# Side-chain replacements in a minibinder against biotin carboxyl carrier protein

The target is the biotin carboxyl carrier protein of acetyl-CoA carboxylase from Alphaproteobacteria, the subunit that shuttles biotin between the enzyme's catalytic sites. The starting binder is a helical protein of 93 residues. All structures and effects described here are computed, and none has been confirmed by experiment.

Target sequence: MSGFPIDEEAVRRLAALLEETGVGEIEYRDGDRSLRISARGAAPVSAPVAAAAAPVPENSPADAAPSPQQAPAGAEGTPVTAPIVGTVYLQPEPGQPAFVQVGDRVEAGQVLLIIEAMKVYNQIPAPSDGIVRQVLVSSGDPVEYGETLMILG

Starting binder sequence: DGYIVKKKAKIIKELFKEIKKIAKELAKGKISPENEKIVLDYIDEMGKVFLFFFKELVKKGELSPDEAFEIALINVIAVFIQVLTQIEKMKNQ

Predicted structure:
Amino acid sequence: MSGFPIDEEAVRRLAALLEETGVGEIEYRDGDRSLRISARGAAPVSAPVAAAAAPVPENSPADAAPSPQQAPAGAEGTPVTAPIVGTVYLQPEPGQPAFVQVGDRVEAGQVLLIIEAMKVYNQIPAPSDGIVRQVLVSSGDPVEYGETLMILG
Amino acid sequence: DGYIVKKKAKIIKELFKEIKKIAKELAKGKISPENEKIVLDYIDEMGKVFLFFFKELVKKGELSPDEAFEIALINVIAVFIQVLTQIEKMKNQ
């Protein structure tokens, strides 16, 4: 399967429905590929969650921009954001201890939580060393693309 | 107004229905019936979740209906890309 694993006709059907909405521009990024949907001449509010949270596979470090819309107002530290839409779990299995708790020290790459989608369990690693300052989600919660899950400090 | 919110909610529902239709077309005869069900159930669940989130954002009044709708559309696209990517992976298993 070459290139983007998406049927172009399917994308055009969805894009046609989206153009009727008056949405300005939305970009979805998956590694080295992107899909851009644009309504010409529109410049809608850049939703902080959407603009910062383009899905970047963990193997695209050169394009890992700082996350400018990730933090609540006045927050210090590094937000950990959802790279996909799904259901969050703070522990590896029901009945087991959580991967981390508020106050724990973590290292870059250490697994913090899982997002489950279509029975695939995506481990979410710490983007940096730090101390878990806040956990903003609970196990079983659905999460939006780009939603802040934790804050490391 | 309330009817503008209802119209946008209807569009969100229609987008998830279209994603589901596309997913069925792409999965047909290409992945197991069990894997197909997993994909379609995910689309149904996310449709309910994001319709609820849209209505709650508007109800709280923190965002305009247009702003809440744009957030919903971003998530529609994210779900769509995830679904298409996962179907491709399932074909190769």
């Amino acid at each position: 399967m070459s290139g983007f694993p998406i049927d172009e006709e399917a994308v055009r059907r969805l894009a046609a429905l989206l153009e009727e909405t008056g949405v300005g521009e939305i970009e979805y990024r998956d590694g080295d590929r992107s899909l851009r949907i644009s309504a010409r001449g529109a410049a809608p509010v850049s939703a902080p969650v959407a603009a910062a949270a383009a899905p970047v596979p963990e193997n695209s470090p050169a394009d890992a921009a700082p996350s400018p819309q990730q933090a609540p107002a006045g927050a210090e530290g590094t937000p950990v954001t959802a790279p996909i839409v799904g259901t969050v779990y703070l522990q590896p299995e029901p009945g087991q201890p959580a991967f981390v708790q508020v106050g724990d020290r973590v290292e870059a790459g250490q697994v913090l939580l899982i997002i489950e989608a279509m029975k695939v369990y995506n481990q979410i690693p710490a983007p940096s060393d730090g101390i878990v300052r806040q956990v903003l989600v609970s196990s079983g919660d659905p999460v939006e693309y780009g939603e802040t899950l934790m804050i490391l400090g | 107004d309330g009817y503008i919110v209802k119209k946008k909610a209807k569009i969100i529902k229609e987008l998830f229905k279209e994603i589901k239709k596309i997913a069925k077309e792409l999965a047909k005869g290409k992945i197991s019936p069990e894997n197909e069900k997993i994909v379609l159930d995910y689309i149904d669940e996310m449709g309910k979740v994001f319709l609820f989130f849209f209505k709650e954002l508007v109800k709280k009044g923190e965002l305009s209906p247009d702003e809440a709708f744009e957030i919903a559309l971003i998530n529609v696209i994210a779900v769509f890309i995830q679904v298409l990517t996962q179907i491709e992976k399932m074909k190769n298993q």

The site has two parts. In the first, a target helix carrying A10, R13, L14, L17 and L18 adjoins the strand residues I26, Y28, L35 and I37, forming a largely hydrophobic surface. The second comprises target V85, M118 and the stretch from P142 to Y145, which includes the acidic E144. Binder helix 1 lies against the first part, helix 2 against the second, and helix 3 spans both. Each candidate is made from the best design so far, the incumbent, and compared with it.

## F53R and I77V

Together, F53R and I77V are predicted to improve binding. In binder helix 2, F53 rests against target P142 and E144. Arginine keeps the E144 contact, forms salt bridges with E144 and E147, and hydrogen-bonds to the P142 backbone. In helix 3, the smaller V77 still meets target I26 and I37 but no longer reaches Y28. Matching an acidic patch with a positive charge is the likelier source of the gain, although neither replacement is tested alone. The candidate becomes the incumbent, and both are carried forward.

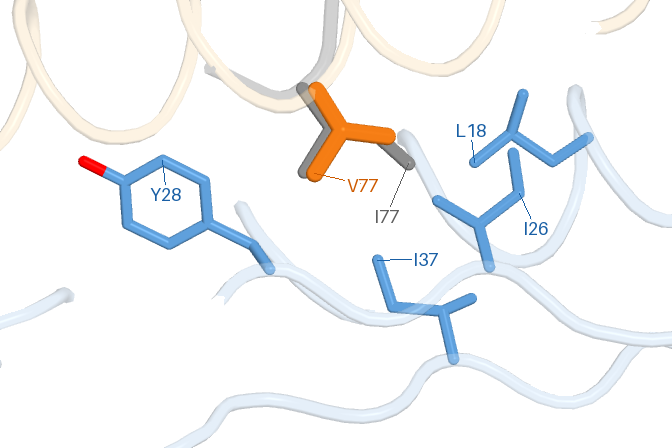
Binder I77V near target L18, I26, Y28 and I37, with the old side chain in gray, the new one in orange and target residues in blue. These views use one predicted model apiece and draw its polar contacts as dashes; the text counts only contacts that most of the models share.

## E45M, N75D and Q86F

This candidate scores far below the incumbent and is discarded. Binder position 45 only grazes target T87 with either side chain. F86 adds target V120 to the M118 contact made by glutamine. Elsewhere, binder F50 gains target V143 and binder V39 loses M118. D75, in helix 3, keeps the asparagine's hydrogen bond to the target Y145 backbone but sets a negative charge beside E144, and this repulsion plausibly explains the loss.

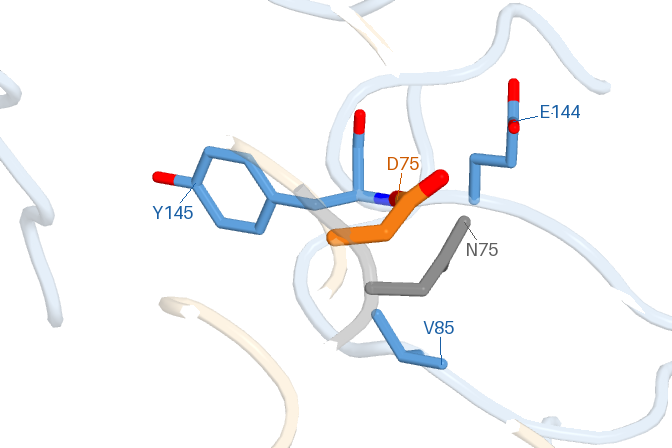
Binder N75D with target V85, E144 and Y145.

## I11Q, E70R and Q86F

The predicted effect of these replacements is neutral, so the incumbent stays. Binder position 11 remains peripheral, near target T21. E70 scarcely reaches target V23, whereas R70 hydrogen-bonds to the backbone of target E25. F86 again covers target M118 and V120, binder V39 again loses M118, and binder I74 gains target Y145. Because Q86F is tolerated here, suspicion for the preceding loss shifts further toward N75D, though E45M is not excluded.

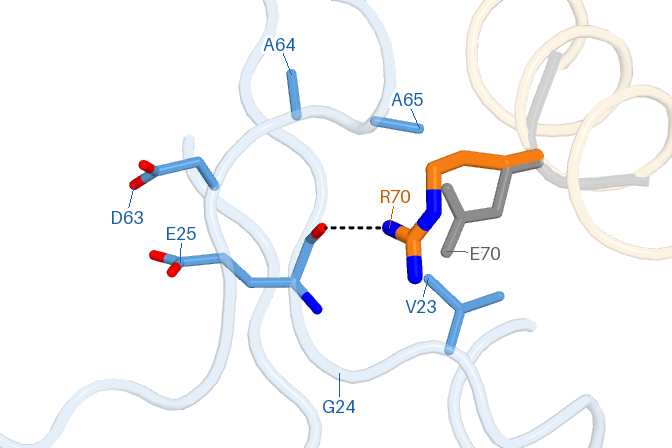
Binder E70R with target V23, G24, E25 and the nearby D63 to A65 segment.

## I38V and V77F

With I38V and V77F, the design scores level with the incumbent and is not adopted. Binder V38 preserves the isoleucine's contacts with target M118 and K119. F77 keeps target I26 and exchanges I37 for L14 and L18. This hydrophobic surface seems able to accommodate a ring as well as a small branched side chain.

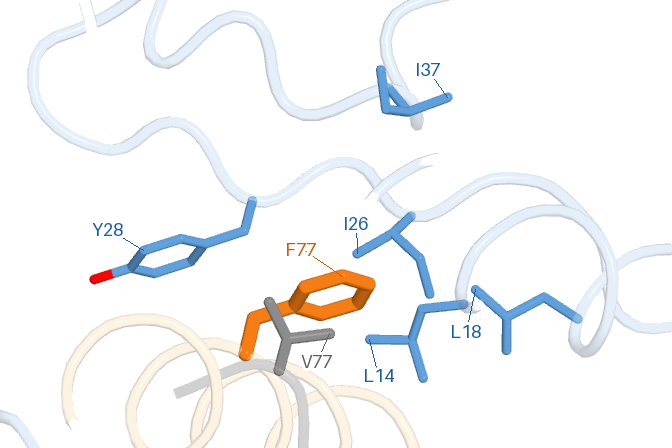
Binder V77F among target L14, L18, I26, Y28 and I37.

## E18K and Y42L

This pair is predicted to impair binding severely and is rejected. No reliable complex emerges, so only the old contacts can guide interpretation. Binder E18 forms a salt bridge with target R13 and lies against L17; lysine would face R13 with a like charge. Binder Y42 covers target A117 and M118 and hydrogen-bonds to the V85 backbone, a bond that a leucine side chain cannot make. Either change could account for the result.

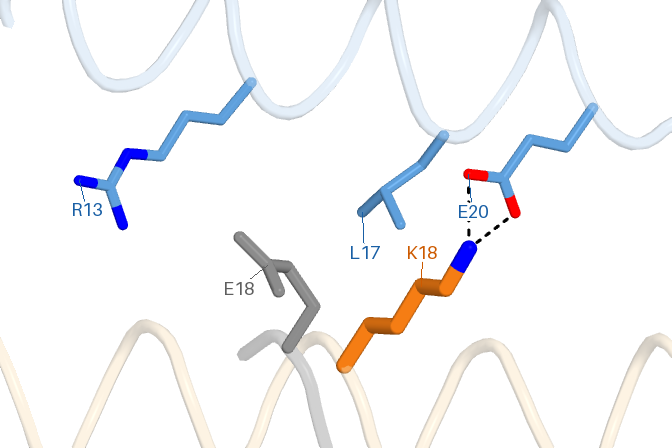
Binder E18K with target R13, L17 and E20.

## D1S, F52K and T85E

Predicted binding is essentially unchanged by these replacements, and none is kept. Binder positions 1 and 52 have no persistent target contact before or after. T85 has none either, but E85 reaches target I6 and forms a salt bridge with R33. The new pair brings no evident benefit, perhaps because water competes well for charges at the rim of an interface.

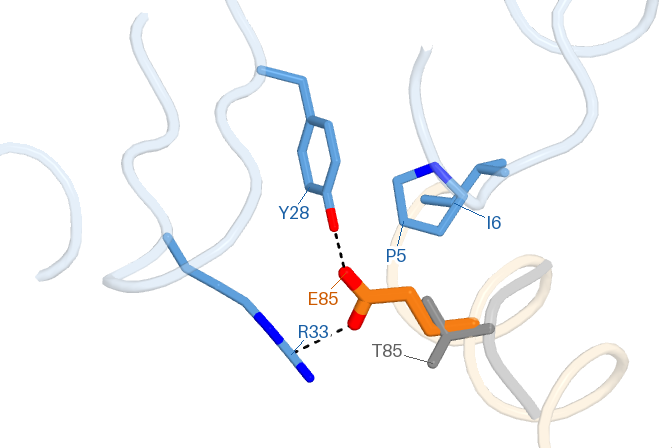
Binder T85E with target P5, I6, Y28 and R33.

## I38Y, N75R and L84K

The predicted effect is strongly negative, with no dependable placement of the binder, and the incumbent stands. Tyrosine may be too bulky where binder I38 meets target M118 and K119. Arginine at 75 offers a charge complementary to target E144, but may not fit where asparagine bonds to the Y145 backbone. Lysine at 84 puts a charge where leucine brushes the hydrophobic target I6. These possibilities cannot be separated.

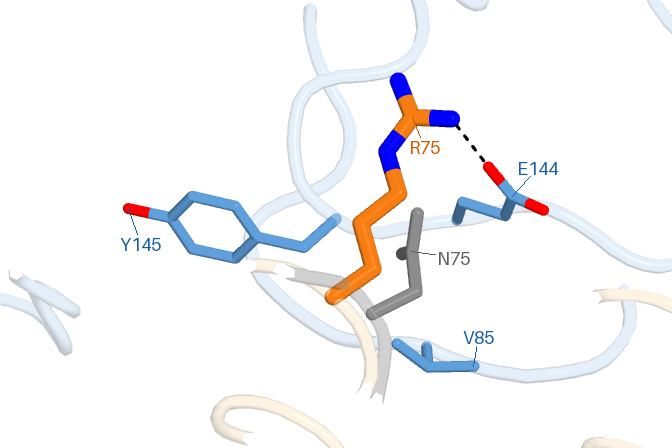
Binder N75R with target V85, E144 and Y145.

## I38V, V77M and V83W

This combination also scores far below the incumbent, yields no trustworthy complex, and is dropped. I38V has already been tolerated, and binder position 77 has accepted isoleucine, valine and phenylalanine against target I26. The stronger suspect is therefore V83W, which puts a large ring where a small binder side chain meets target M118. Crowding is only an inference, and M77 may contribute.

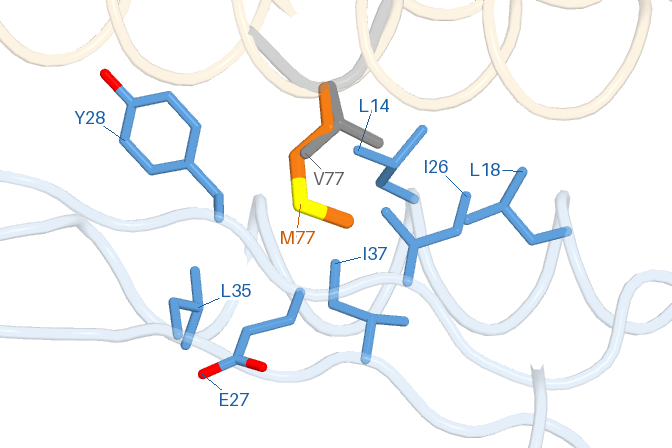
Binder V77M among target L14, L18, I26, Y28, L35 and I37.

## I74L, A78M and L84F

These helix 3 replacements have no clear predicted effect and are not retained. Binder L74 settles against target Y145, which isoleucine only skims. M78 keeps the alanine's contact with target Y145 but loses Y28, while F84 trades a marginal contact with target I6 for D7 and A10. The binder also shifts on the target, which may be how the added bulk is absorbed.

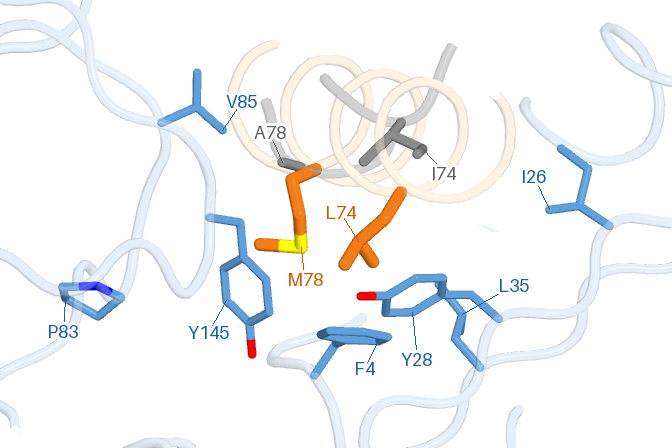
Binder I74L and A78M with surrounding target residues, including I26, Y28, V85 and Y145.

## L15F, E18D and R53M

The candidate is predicted to impair binding and is set aside. Binder F15 keeps target L17 but exchanges L18 for T21. D18, shorter than glutamate, loses both the salt bridge to target R13 and the L17 contact. M53 still touches target E144 but gives up the salt bridges to E144 and E147 and the hydrogen bond to P142. Losing charge pairs on both parts of the site is a reasonable explanation, though an accompanying shift of the binder complicates it.

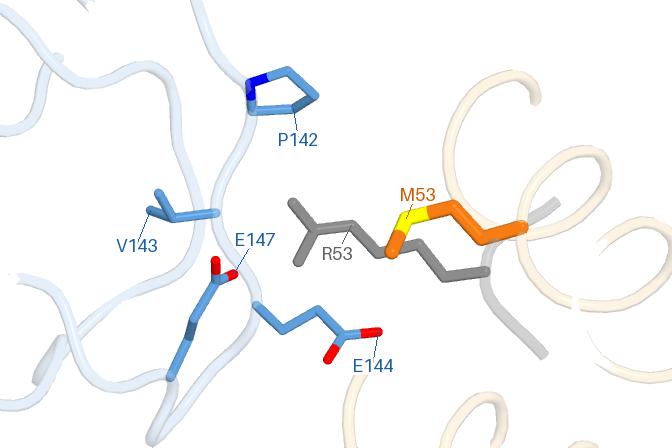
Binder R53M with target P142, V143, E144 and E147.

## F69V and E88I

F69V with E88I scores about the same as the incumbent, which remains in place. Binder position 69 loses its contact with target T21 and position 88 its contact with target P5, while binder I74 gains target Y145. The contacts at these two ends of helix 3 appear dispensable.

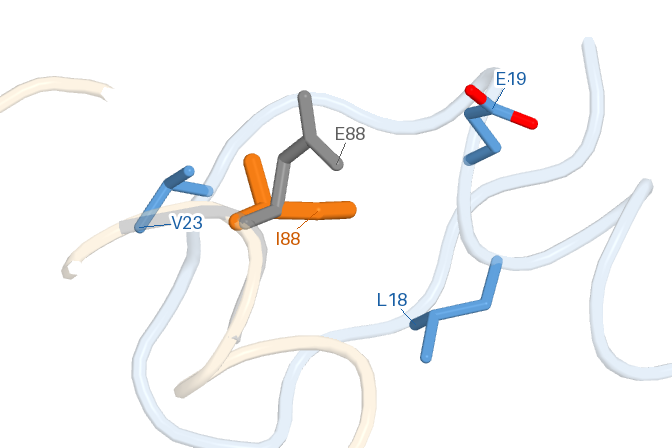
Binder E88I with target L18, E19 and V23, the old binder being superimposed on the new pose.

## G47S, R53K and I71R

The predicted effect of this set is positive. Binder K53 keeps the salt bridge to target E144 but lacks the arginine's links to E147 and P142. In helix 3, R71 turns a glancing contact with E144 into another salt bridge, and binder N75 gains a hydrogen bond to the same glutamate. Binder position 47 makes no lasting target contact, although serine generally suits a helix better than glycine. The convergence of polar groups on E144 probably matters, but no replacement can be credited individually. All three are carried forward in the new incumbent.

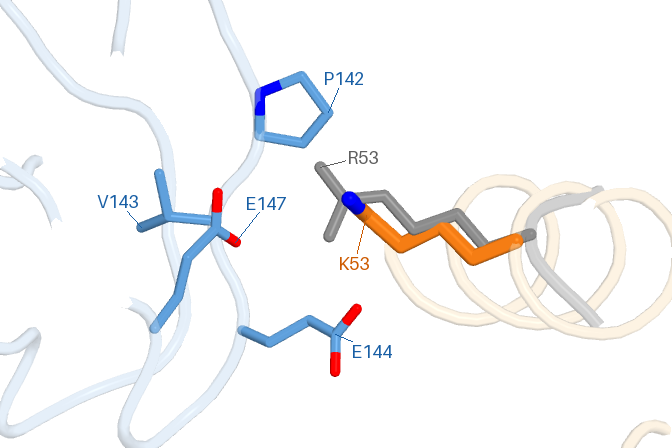
Binder R53K with target P142, V143, E144 and E147.

## R71Y, F80L and I81M

These replacements are predicted to impair binding greatly and are rejected. Binder Y71 loses the salt bridge to target E144, and the hydrogen bond from binder N75 to E144 also disappears. F80 spans target A10, V11 and L14, whereas L80 reaches only L14. M81 keeps target F4, Y28 and L35 and adds I6. Smaller changes include binder I11 gaining target T21 as binder L73 loses it. The thinner interactions at E144 and along the target helix are the likeliest causes.

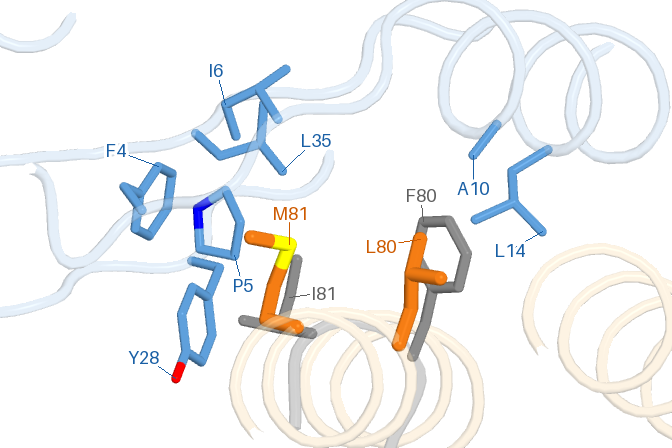
Binder I81M and F80L with target residues including F4, I6, A10, L14, Y28 and L35.

## K53R and I74E

The design with K53R and I74E scores below the incumbent and is not kept. Binder R53 regains its bonds to target P142 and E147. E74 loses the isoleucine's faint contacts with target I26 and Y145, and neighboring binder L73 loses target L18 and T21. Since arginine at 53 featured in an earlier gain, the new negative charge near hydrophobic surface is the more natural suspect, but lysine may also suit position 53 better once R71 is present.

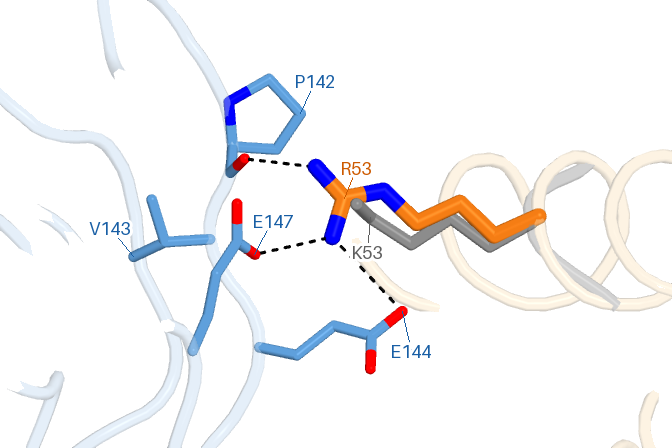
Binder K53R with target P142, V143, E144 and E147, the old binder being superimposed on the new pose.

## V79I, T85E and Q86F

This candidate leaves predicted binding about where it was, and the incumbent holds. Binder I79 meets target V85 as valine does. E85 again pairs with target R33, but now also approaches the like-charged D30. F86 once more adds target V120 while binder V39 loses M118. Binder I74 and L84 gain target Y145 and A10, respectively, and binder F80 loses V11. The gains and losses may simply offset each other.

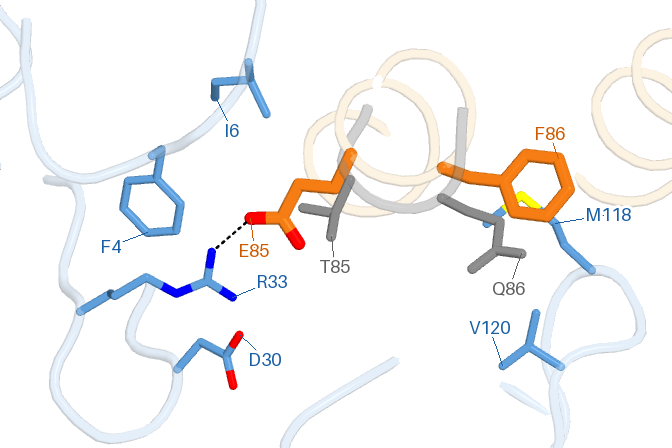
Binder T85E and Q86F with target F4, I6, D30, R33, M118 and V120.

## The resulting design

The overall best design carries G47S, F53K, I71R and I77V relative to the start. It scores far above the starting binder, and its interface is predicted with confidence.

Final binder sequence: DGYIVKKKAKIIKELFKEIKKIAKELAKGKISPENEKIVLDYIDEMSKVFLFKFKELVKKGELSPDEAFERALINVVAVFIQVLTQIEKMKNQ

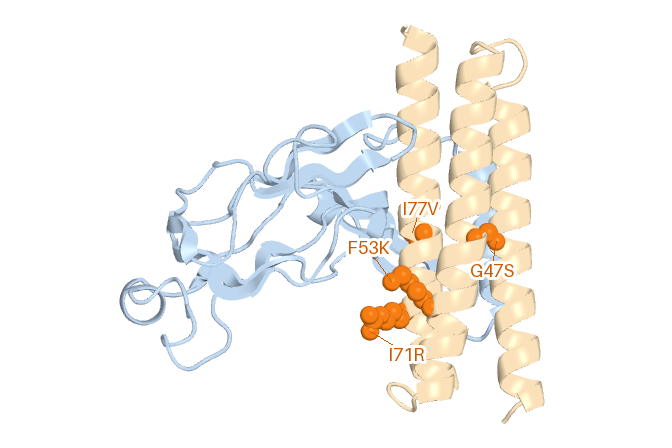
The whole final complex, with the target in pale blue, the binder in pale orange and the side chains that differ from the start as orange spheres.

## What the predictions favor

The predictions favor a hydrophobic center with complementary charges on either side. At the center, binder L73, V77, F80 and I81 cover the target's helix and adjoining strands. Position 77 accepts several hydrophobic shapes, whereas the broad ring of F80 appears worth preserving. Binder Y42 and Q82 hydrogen-bond to the backbone of target V85, though Q82 is never varied, and modest aliphatic side chains at binder 38 and 83 suit target M118.

Around target E144, the favored arrangement is lysine or arginine at binder 53, arginine at 71 and a neutral asparagine at 75. Opposite target R13, glutamate at binder 18 offers both the charge and the reach for a salt bridge. Extra contacts from binder 70, 85 and 86 bring no predicted gain.

The changes to avoid are acidic residues at binder 74 or 75, long positive side chains at 75 or 84, large rings at 38 or 83, a shortened or reversed charge at 18, and loss of the tyrosine at 42. Each appears only alongside other replacements, so these cautions remain inferences.